# Interface mutations in a nanobody against an ACT domain-containing protein

A helix-borne tyrosine is the most distinctive residue of the site examined here, on an ACT domain-containing protein from Intrasporangiaceae. A loop and neighbouring strands completed the surface offered to the nanobody binder. All structures and outcomes were computed, with effects on binding inferred from modelled complexes rather than measured.

Target sequence: MATRAFVVPGAAEGATVLEVRSRDRVGLLYDLGRCLAAAGLSVRSAHIATYAGQTLDTFYLTEPRGGQLSPGRVAATVAAVIDCCDG

Starting nanobody: EVQLQASGGGFVQPGGSLRLSCAASGATSDDGIMGWFRQAPGKEREFVSAILDIGNPIHYYADSVKGRFTISRDNSKNTVYLQMNSLRAEDTATYYCAWADNRYSHSGFQYWGQGTQVTVSS

Here is the predicted structure of the unmutated complex.
């Protein structure tokens, strides 16, 4: 299954919620963390679920100064996350 | 080889707080991921929380502890802490500290501590 990433609108106050579904693999959580850090945003928290070799990870993302990500940053982050997961 | 020493467990009433500590020694790396898992009798071991500190720390939490537990790491990156607030009976378990380098995540933590018991009971 190819990696999917999408924003869940209105899911959190003051943060953009990004859901990432991917094949679980060695190093995935580390790679996702590095990818999000390189995008220059803050990860408030992340919630992890794994089932049948798949992951569903929910990231609570903010701009470095707080608040929702700008629309342009959202698009860039989604693209980067998919590339990071699929390699 | 990495060795992990977990401590800070105990008995606490519902709504109470505990702080767990895990010290890592041996062939660790600063960019390793450290975390906590727990296992109640008769249940599978489950993920609780993890921290990855690669410039900016990234804090991972299971949905069941969201908003109640906070993971942190000391300046040396050899010790992680789990602050557990608003504890509930369902949090009763043996809590295990775990460590992995950049090749072991989600289901592949490489080294495990002996565990520390947390019991939440009135």
């Amino acid at each position: 299954m190819a990696t999917r990433a999408f924003v869940v609108p209105g899911a959190a106050e003051g943060a953009t919620v990004l859901e990432v579904r991917s094949r679980d693999r060695v190093g995935l959580l580390y790679d996702l963390g590095r990818c999000l850090a390189a995008a220059g945003l803050s990860v408030r928290s992340a919630h992890i679920a794994t089932y049948a070799g798949q992951t569903l990870d929910t990231f609570y993302l903010t701009e470095p100064r707080g608040g929702q990500l700008s629309p342009g940053r959202v698009a860039a982050t989604v693209a980067a996350v998919i590339d990071c997961c699929d390699g | 080889e990495v060795q992990l020493q977990a401590s800070g467990g105990g008995f606490v009433q519902p709504g109470g707080s505990l702080r767990l500590s895990c010290a890592a020694s041996g062939a660790t790396s600063d960019d390793g991921i450290m975390g906590w898992f727990r296992q109640a009798p008769g249940k599978e071991r489950e993920f609780v929380s993890a921290i990855l500190d690669i410039g900016n720390p990234i804090h991972y939490y299971a949905d069941s502890v969201k908003g109640r537990f906070t993971i942190s790491r000391d300046n040396s990156k050899n010790t992680v802490y789990l602050q557990m607030n608003s504890l509930r009976a369902e949090d009763t378990a043996t809590y295990y500290c775990a460590w992995a380098d950049n090749r072991y995540s989600h289901s592949g933590f490489q080294y495990w501590g002996q565990g520390t018991q947390v019991t939440v009971s009135s």

Residues are numbered sequentially along each chain, without an antibody numbering scheme. Initially, all three binder CDRs touched the helix carrying target Y30, while binder H59 and Y61 formed backbone hydrogen bonds with target A46. Each candidate was built on, and compared with, the current lead, at first the starting nanobody.

## N102F + H106G

N102F + H106G was a loser for predicted binding. In CDR3, N102 had rested against target Y30, while H106 had touched target D24, L28, L29, I48 and T55 and hydrogen-bonded to target D57. Glycine has no side chain to do this, although the candidate yielded no reliable pose to confirm the cause.

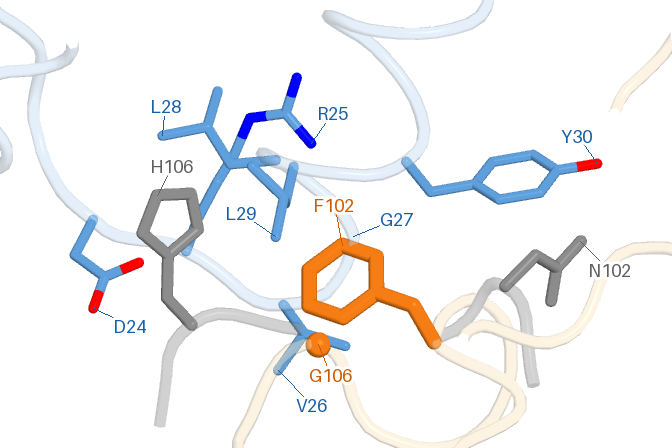
N102F + H106G overlaid on the earlier pose near target D24, L29 and Y30, with old side chains gray, new ones orange and target residues blue. Dashes in these pictures mark polar contacts in a single prediction; the text follows the consensus of the predictions, so the two can differ.

## N102P + H106R

Introducing N102P + H106R improved predicted binding, and this candidate became the current lead. The pose shifted, with P102 still against target Y30 and R106 exchanging the histidine's contacts for a salt bridge to target D31, despite the like charge of target R25 nearby.

Binder F47 gained contact with target L29, binder L52 and Y60 engaged target G33, and the binder's own D31 lost its hydrogen bond and packing with target Y30. Charge pairing and a stiffer loop may both have contributed.

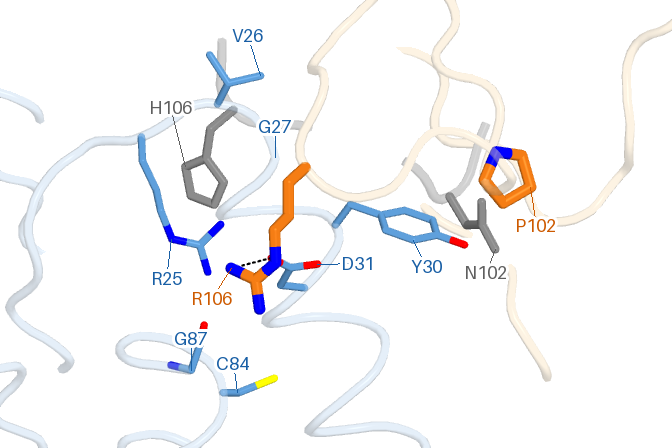
N102P + H106R near target R25, Y30 and D31, with the old binder overlaid on the new pose.

## L52Q + G108Q

With L52Q + G108Q, predicted affinity fell sharply. L52 in CDR2 had lain against target Y30 and G33, and G108 in CDR3 had grazed target V26 and G27. No dependable pose emerged, but a polar amide plausibly suited the helix face less well than leucine.

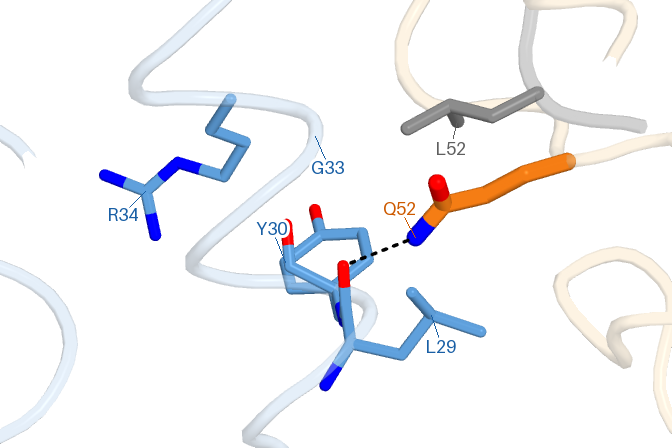
L52Q beside target L29, Y30, G33 and R34.

## L52F + R106F

L52F + R106F proved a heavy loser for predicted binding and could not be placed with confidence. Phenylalanine kept position 52 hydrophobic but may have been too bulky beside target Y30 and G33. At 106, it could not form the salt bridge to target D31.

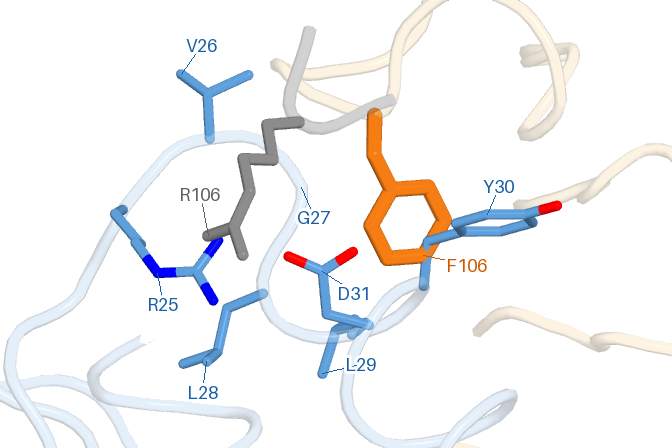
R106F overlaid on the earlier pose near target R25, V26 and D31.

## I54S + R106V

I54S + R106V severely impaired modelled binding, leaving the pose uncertain. Serine offered little to replace the packing of CDR2's I54 against target R34 and A37, and valine removed the charge facing target D31. Either loss could have been responsible.

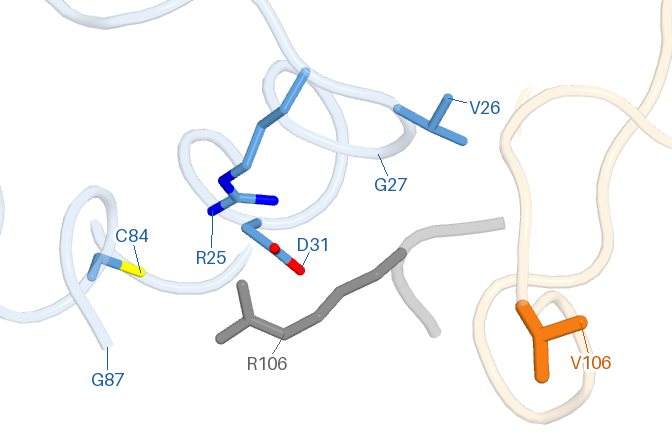
R106V overlaid on the earlier pose near target R25, V26 and D31.

## L52G + I58F

Expected affinity dropped steeply with L52G + I58F, and no trustworthy pose was found. Glycine removed the side chain covering target Y30 and G33, while phenylalanine enlarged the CDR2 residue lying against target G33 and V43. Every replacement of L52 had now fared badly, though always alongside another mutation.

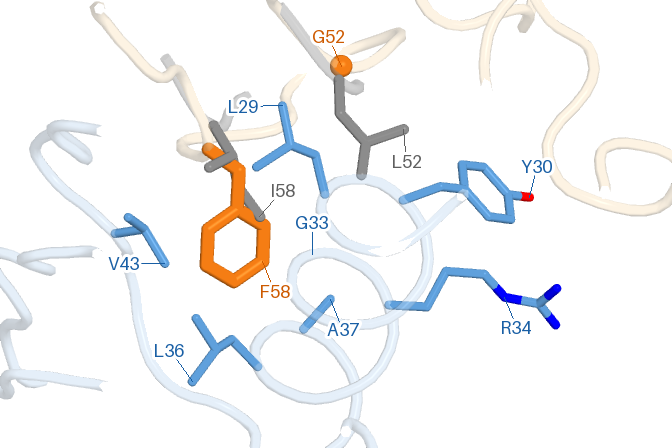
L52G + I58F overlaid on the earlier pose near target Y30, G33 and V43.

## I33S + H59K

The predictions made I33S + H59K a substantial loser, with no settled pose. I33 in CDR1 had contacted target Y30, and serine offered much less nonpolar surface. H59 had bonded to target A46 through its backbone, which lysine could in principle also do.

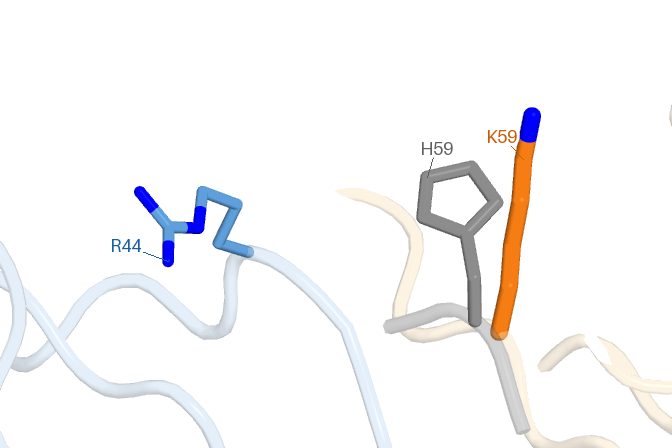
H59K near target R44.

## P57M + G108V

P57M + G108V greatly weakened predicted binding, and the complex could not be modelled reliably. Binder P57 had only brushed target V43, and binder G108 target V26 and G27, so lost contacts explained little. Proline and glycine have unusual backbone preferences and may have helped shape their loops.

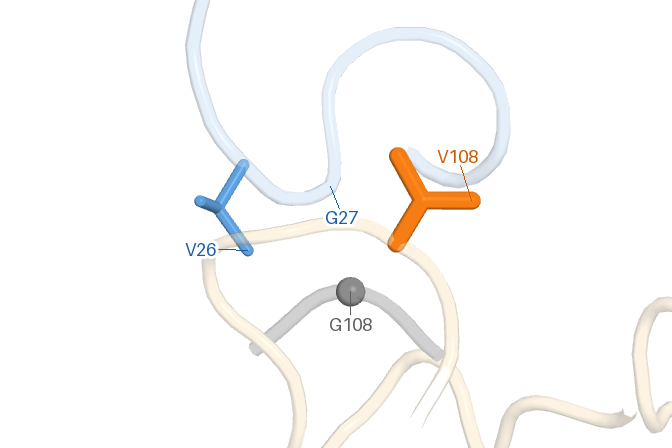
G108V overlaid on the earlier pose beside target V26 and G27.

## I54G + N56D

Computed affinity fell markedly with I54G + N56D, which gave no credible pose. In CDR2, N56 had only skimmed target S42, whereas I54 had leaned on target R34 and A37. As with serine earlier, shrinking position 54 may have cost useful hydrophobic contact.

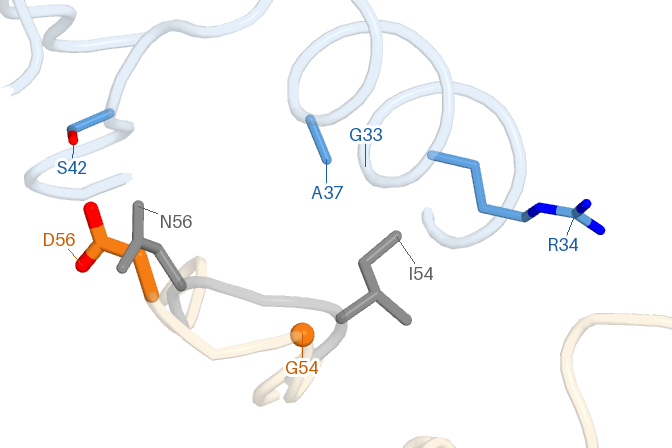
I54G + N56D overlaid on the earlier pose near target R34, A37 and S42.

## I33V + P57A

I33V + P57A counted as a loser for predicted binding. Valine shortened the side chain facing target Y30, and alanine relaxed the backbone near target V43. With the pose unresolved, reduced reach and added flexibility were both possible explanations.

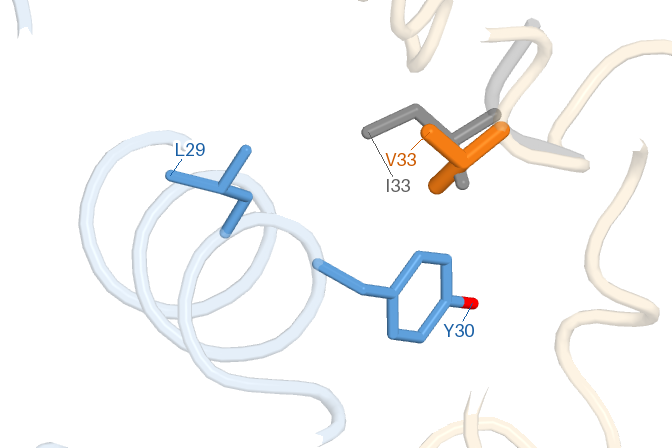
I33V beside target L29 and Y30.

## N56D + A100L

N56D + A100L greatly improved predicted binding and was carried forward. D56 turned a marginal contact with target S42 into a hydrogen bond, consistent with a carboxylate accepting from the serine hydroxyl. In CDR3, L100 reached target Y30, where alanine had made no steady target contact.

Binder I33 also gained target L29, while binder Y60 lost its hydrogen bond to target G33 and its contact with target F59. Neither mutation was isolated, but the result suggested that I54G had driven the earlier loss involving N56D.

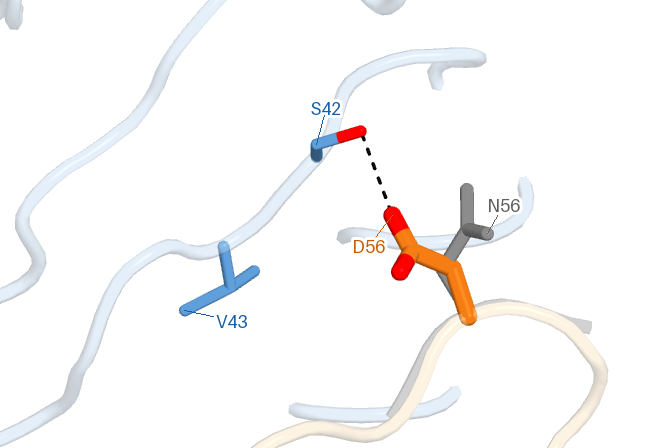
N56D beside target S42 and V43.

## P102Y + R106Y

With P102Y + R106Y, predicted affinity declined steeply and no convincing pose remained. Binder P102 had adjoined target Y30, whereas in this lead's model R106 only grazed target V26. A lost salt bridge was therefore a doubtful explanation, and the added aromatic bulk may have crowded CDR3.

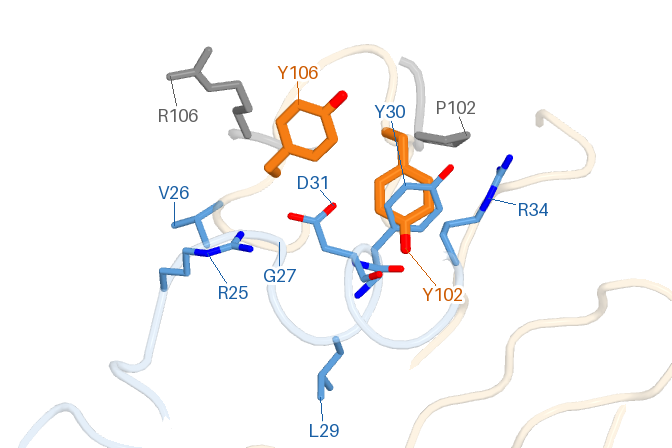
P102Y + R106Y overlaid on the earlier pose near target V26, Y30 and D31.

## P102W

P102W alone was a major loser for modelled binding. Tryptophan still touched target Y30, and binder D31 regained its hydrogen bond to that tyrosine, but binder I33 lost target L29. Together with the phenylalanine and tyrosine candidates, this suggested that a large ring at 102 disturbed the surrounding fit.

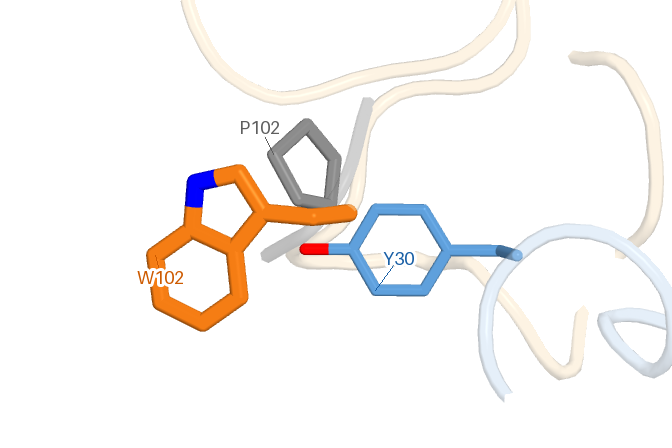
P102W beside target Y30.

## S105P + S107A

S105P + S107A strengthened predicted binding and became the current lead. In CDR3, position 105 still met target Y30 and position 107 still only brushed target V26. The contacts did not explain the gain, although proline may have stiffened the loop and offered the tyrosine a less polar neighbour.

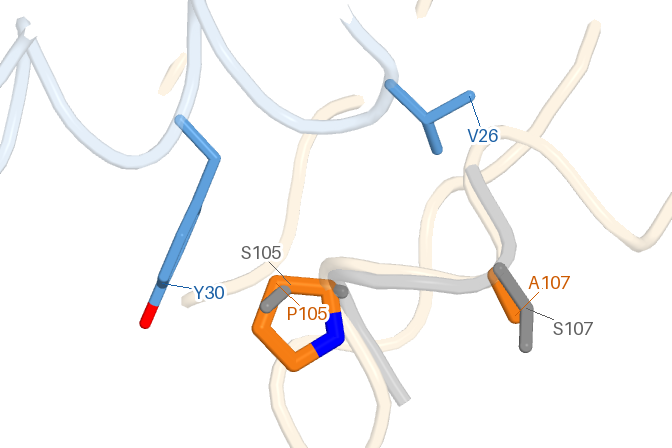
S105P + S107A near target V26 and Y30.

## P57E + H59F

Predicted affinity fell a long way with P57E + H59F. Position 57 kept its faint contact with target V43, and position 59 its backbone bond to target A46, but binder D56 lost its hydrogen bond to target S42. Removing proline, or placing a second acid beside D56, may have unsettled CDR2.

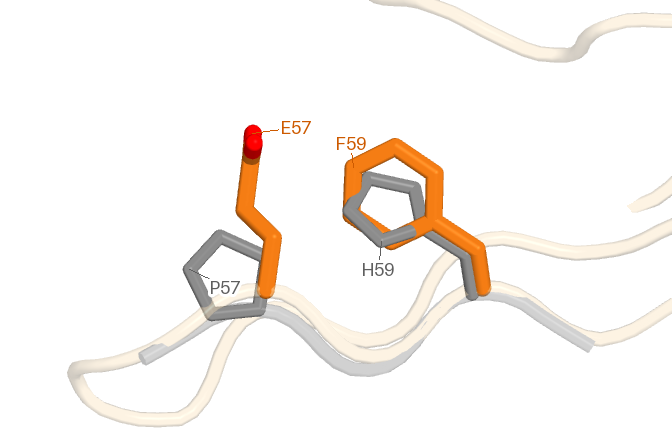
P57E + H59F, with no target residue close enough to be drawn.

## I33M

I33M was a winner for predicted binding and was retained. Methionine touched target L29 and Y30, as isoleucine had. Its longer, flexible side chain may have fitted them more closely, consistent with the poorer candidates carrying serine or valine here.

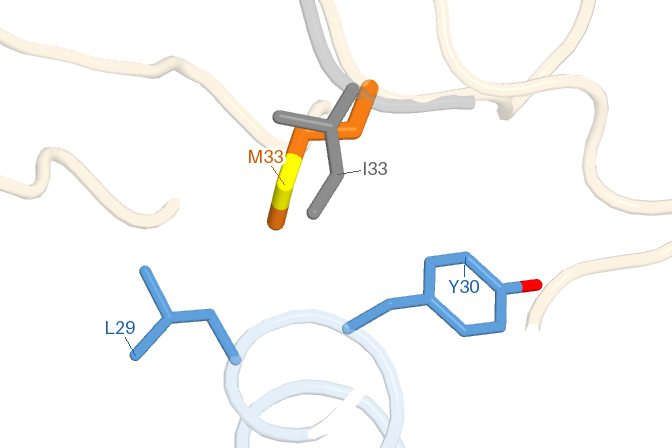
I33M beside target L29 and Y30.

## P102N + P105A

Introducing P102N + P105A impaired predicted binding, although both positions remained against target Y30. With the contact partners unchanged, the loss may have reflected a more flexible CDR3 once both prolines were gone.

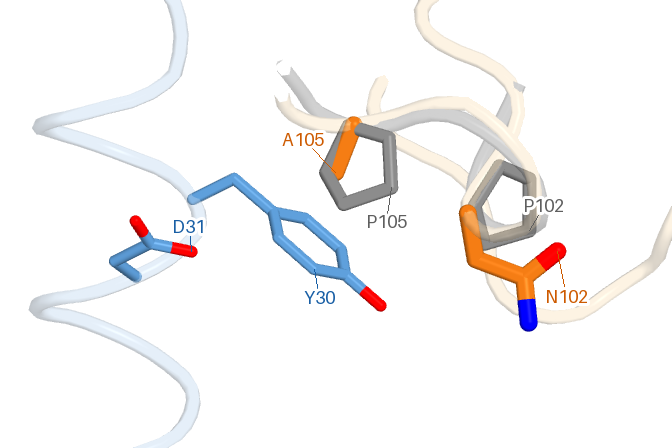
P102N + P105A near target Y30 and D31.

## D31M + I58F

Modelled affinity decreased with D31M + I58F. Binder D31 in CDR1 had grazed target Y30, whereas methionine made no steady contact. Binder F58 kept target G33 and V43 and added A37 and S42, but binder I54 lost target A37. The larger ring may have displaced its neighbour, so that wider contact did not mean a better fit.

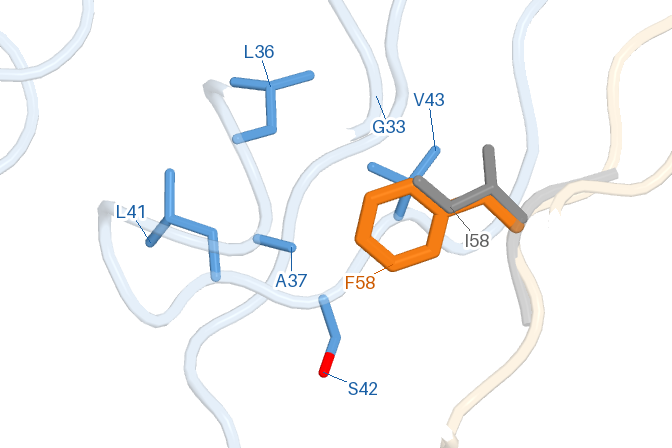
I58F among target G33, A37, S42 and V43.

## The final design

The best design carried I33M + N56D + A100L + N102P + S105P + H106R + S107A. Its predicted binding was far better than that of the starting nanobody, and its interface was modelled with confidence.

Final sequence: EVQLQASGGGFVQPGGSLRLSCAASGATSDDGMMGWFRQAPGKEREFVSAILDIGDPIHYYADSVKGRFTISRDNSKNTVYLQMNSLRAEDTATYYCAWLDPRYPRAGFQYWGQGTQVTVSS

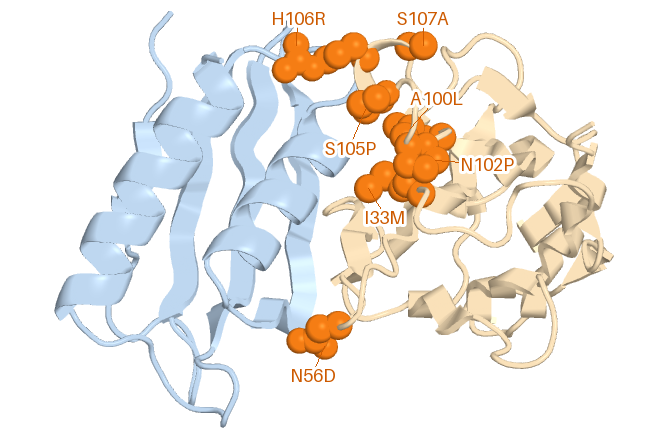
The whole final complex, with the target pale blue, the binder pale orange and side chains that differ from the start as orange spheres.

## What the target asks of a binder

The predictions favored surrounding target Y30 with nonaromatic, nonpolar side chains: binder M33, L52, L100, P102 and P105. Binder I54 and I58 extended this hydrophobic cover to target G33, R34, A37 and V43. Framework F47 and Y60 met target L29 and I48, while binder H59, Y61 and D63 formed backbone hydrogen bonds along the target's A46–I48 strand.

Of the charged side chains, the models favored an acid at binder position 56 for target S42 and arginine at 106 for target D31, although that salt bridge was not present in every lead.

The predictions argued against large aromatics at binder positions 58 and 102, shorter side chains at 33 and 54, and replacing L52, P57 or G108. Only I33M and P102W were tested alone, so the other preferences remained inferences from paired mutations.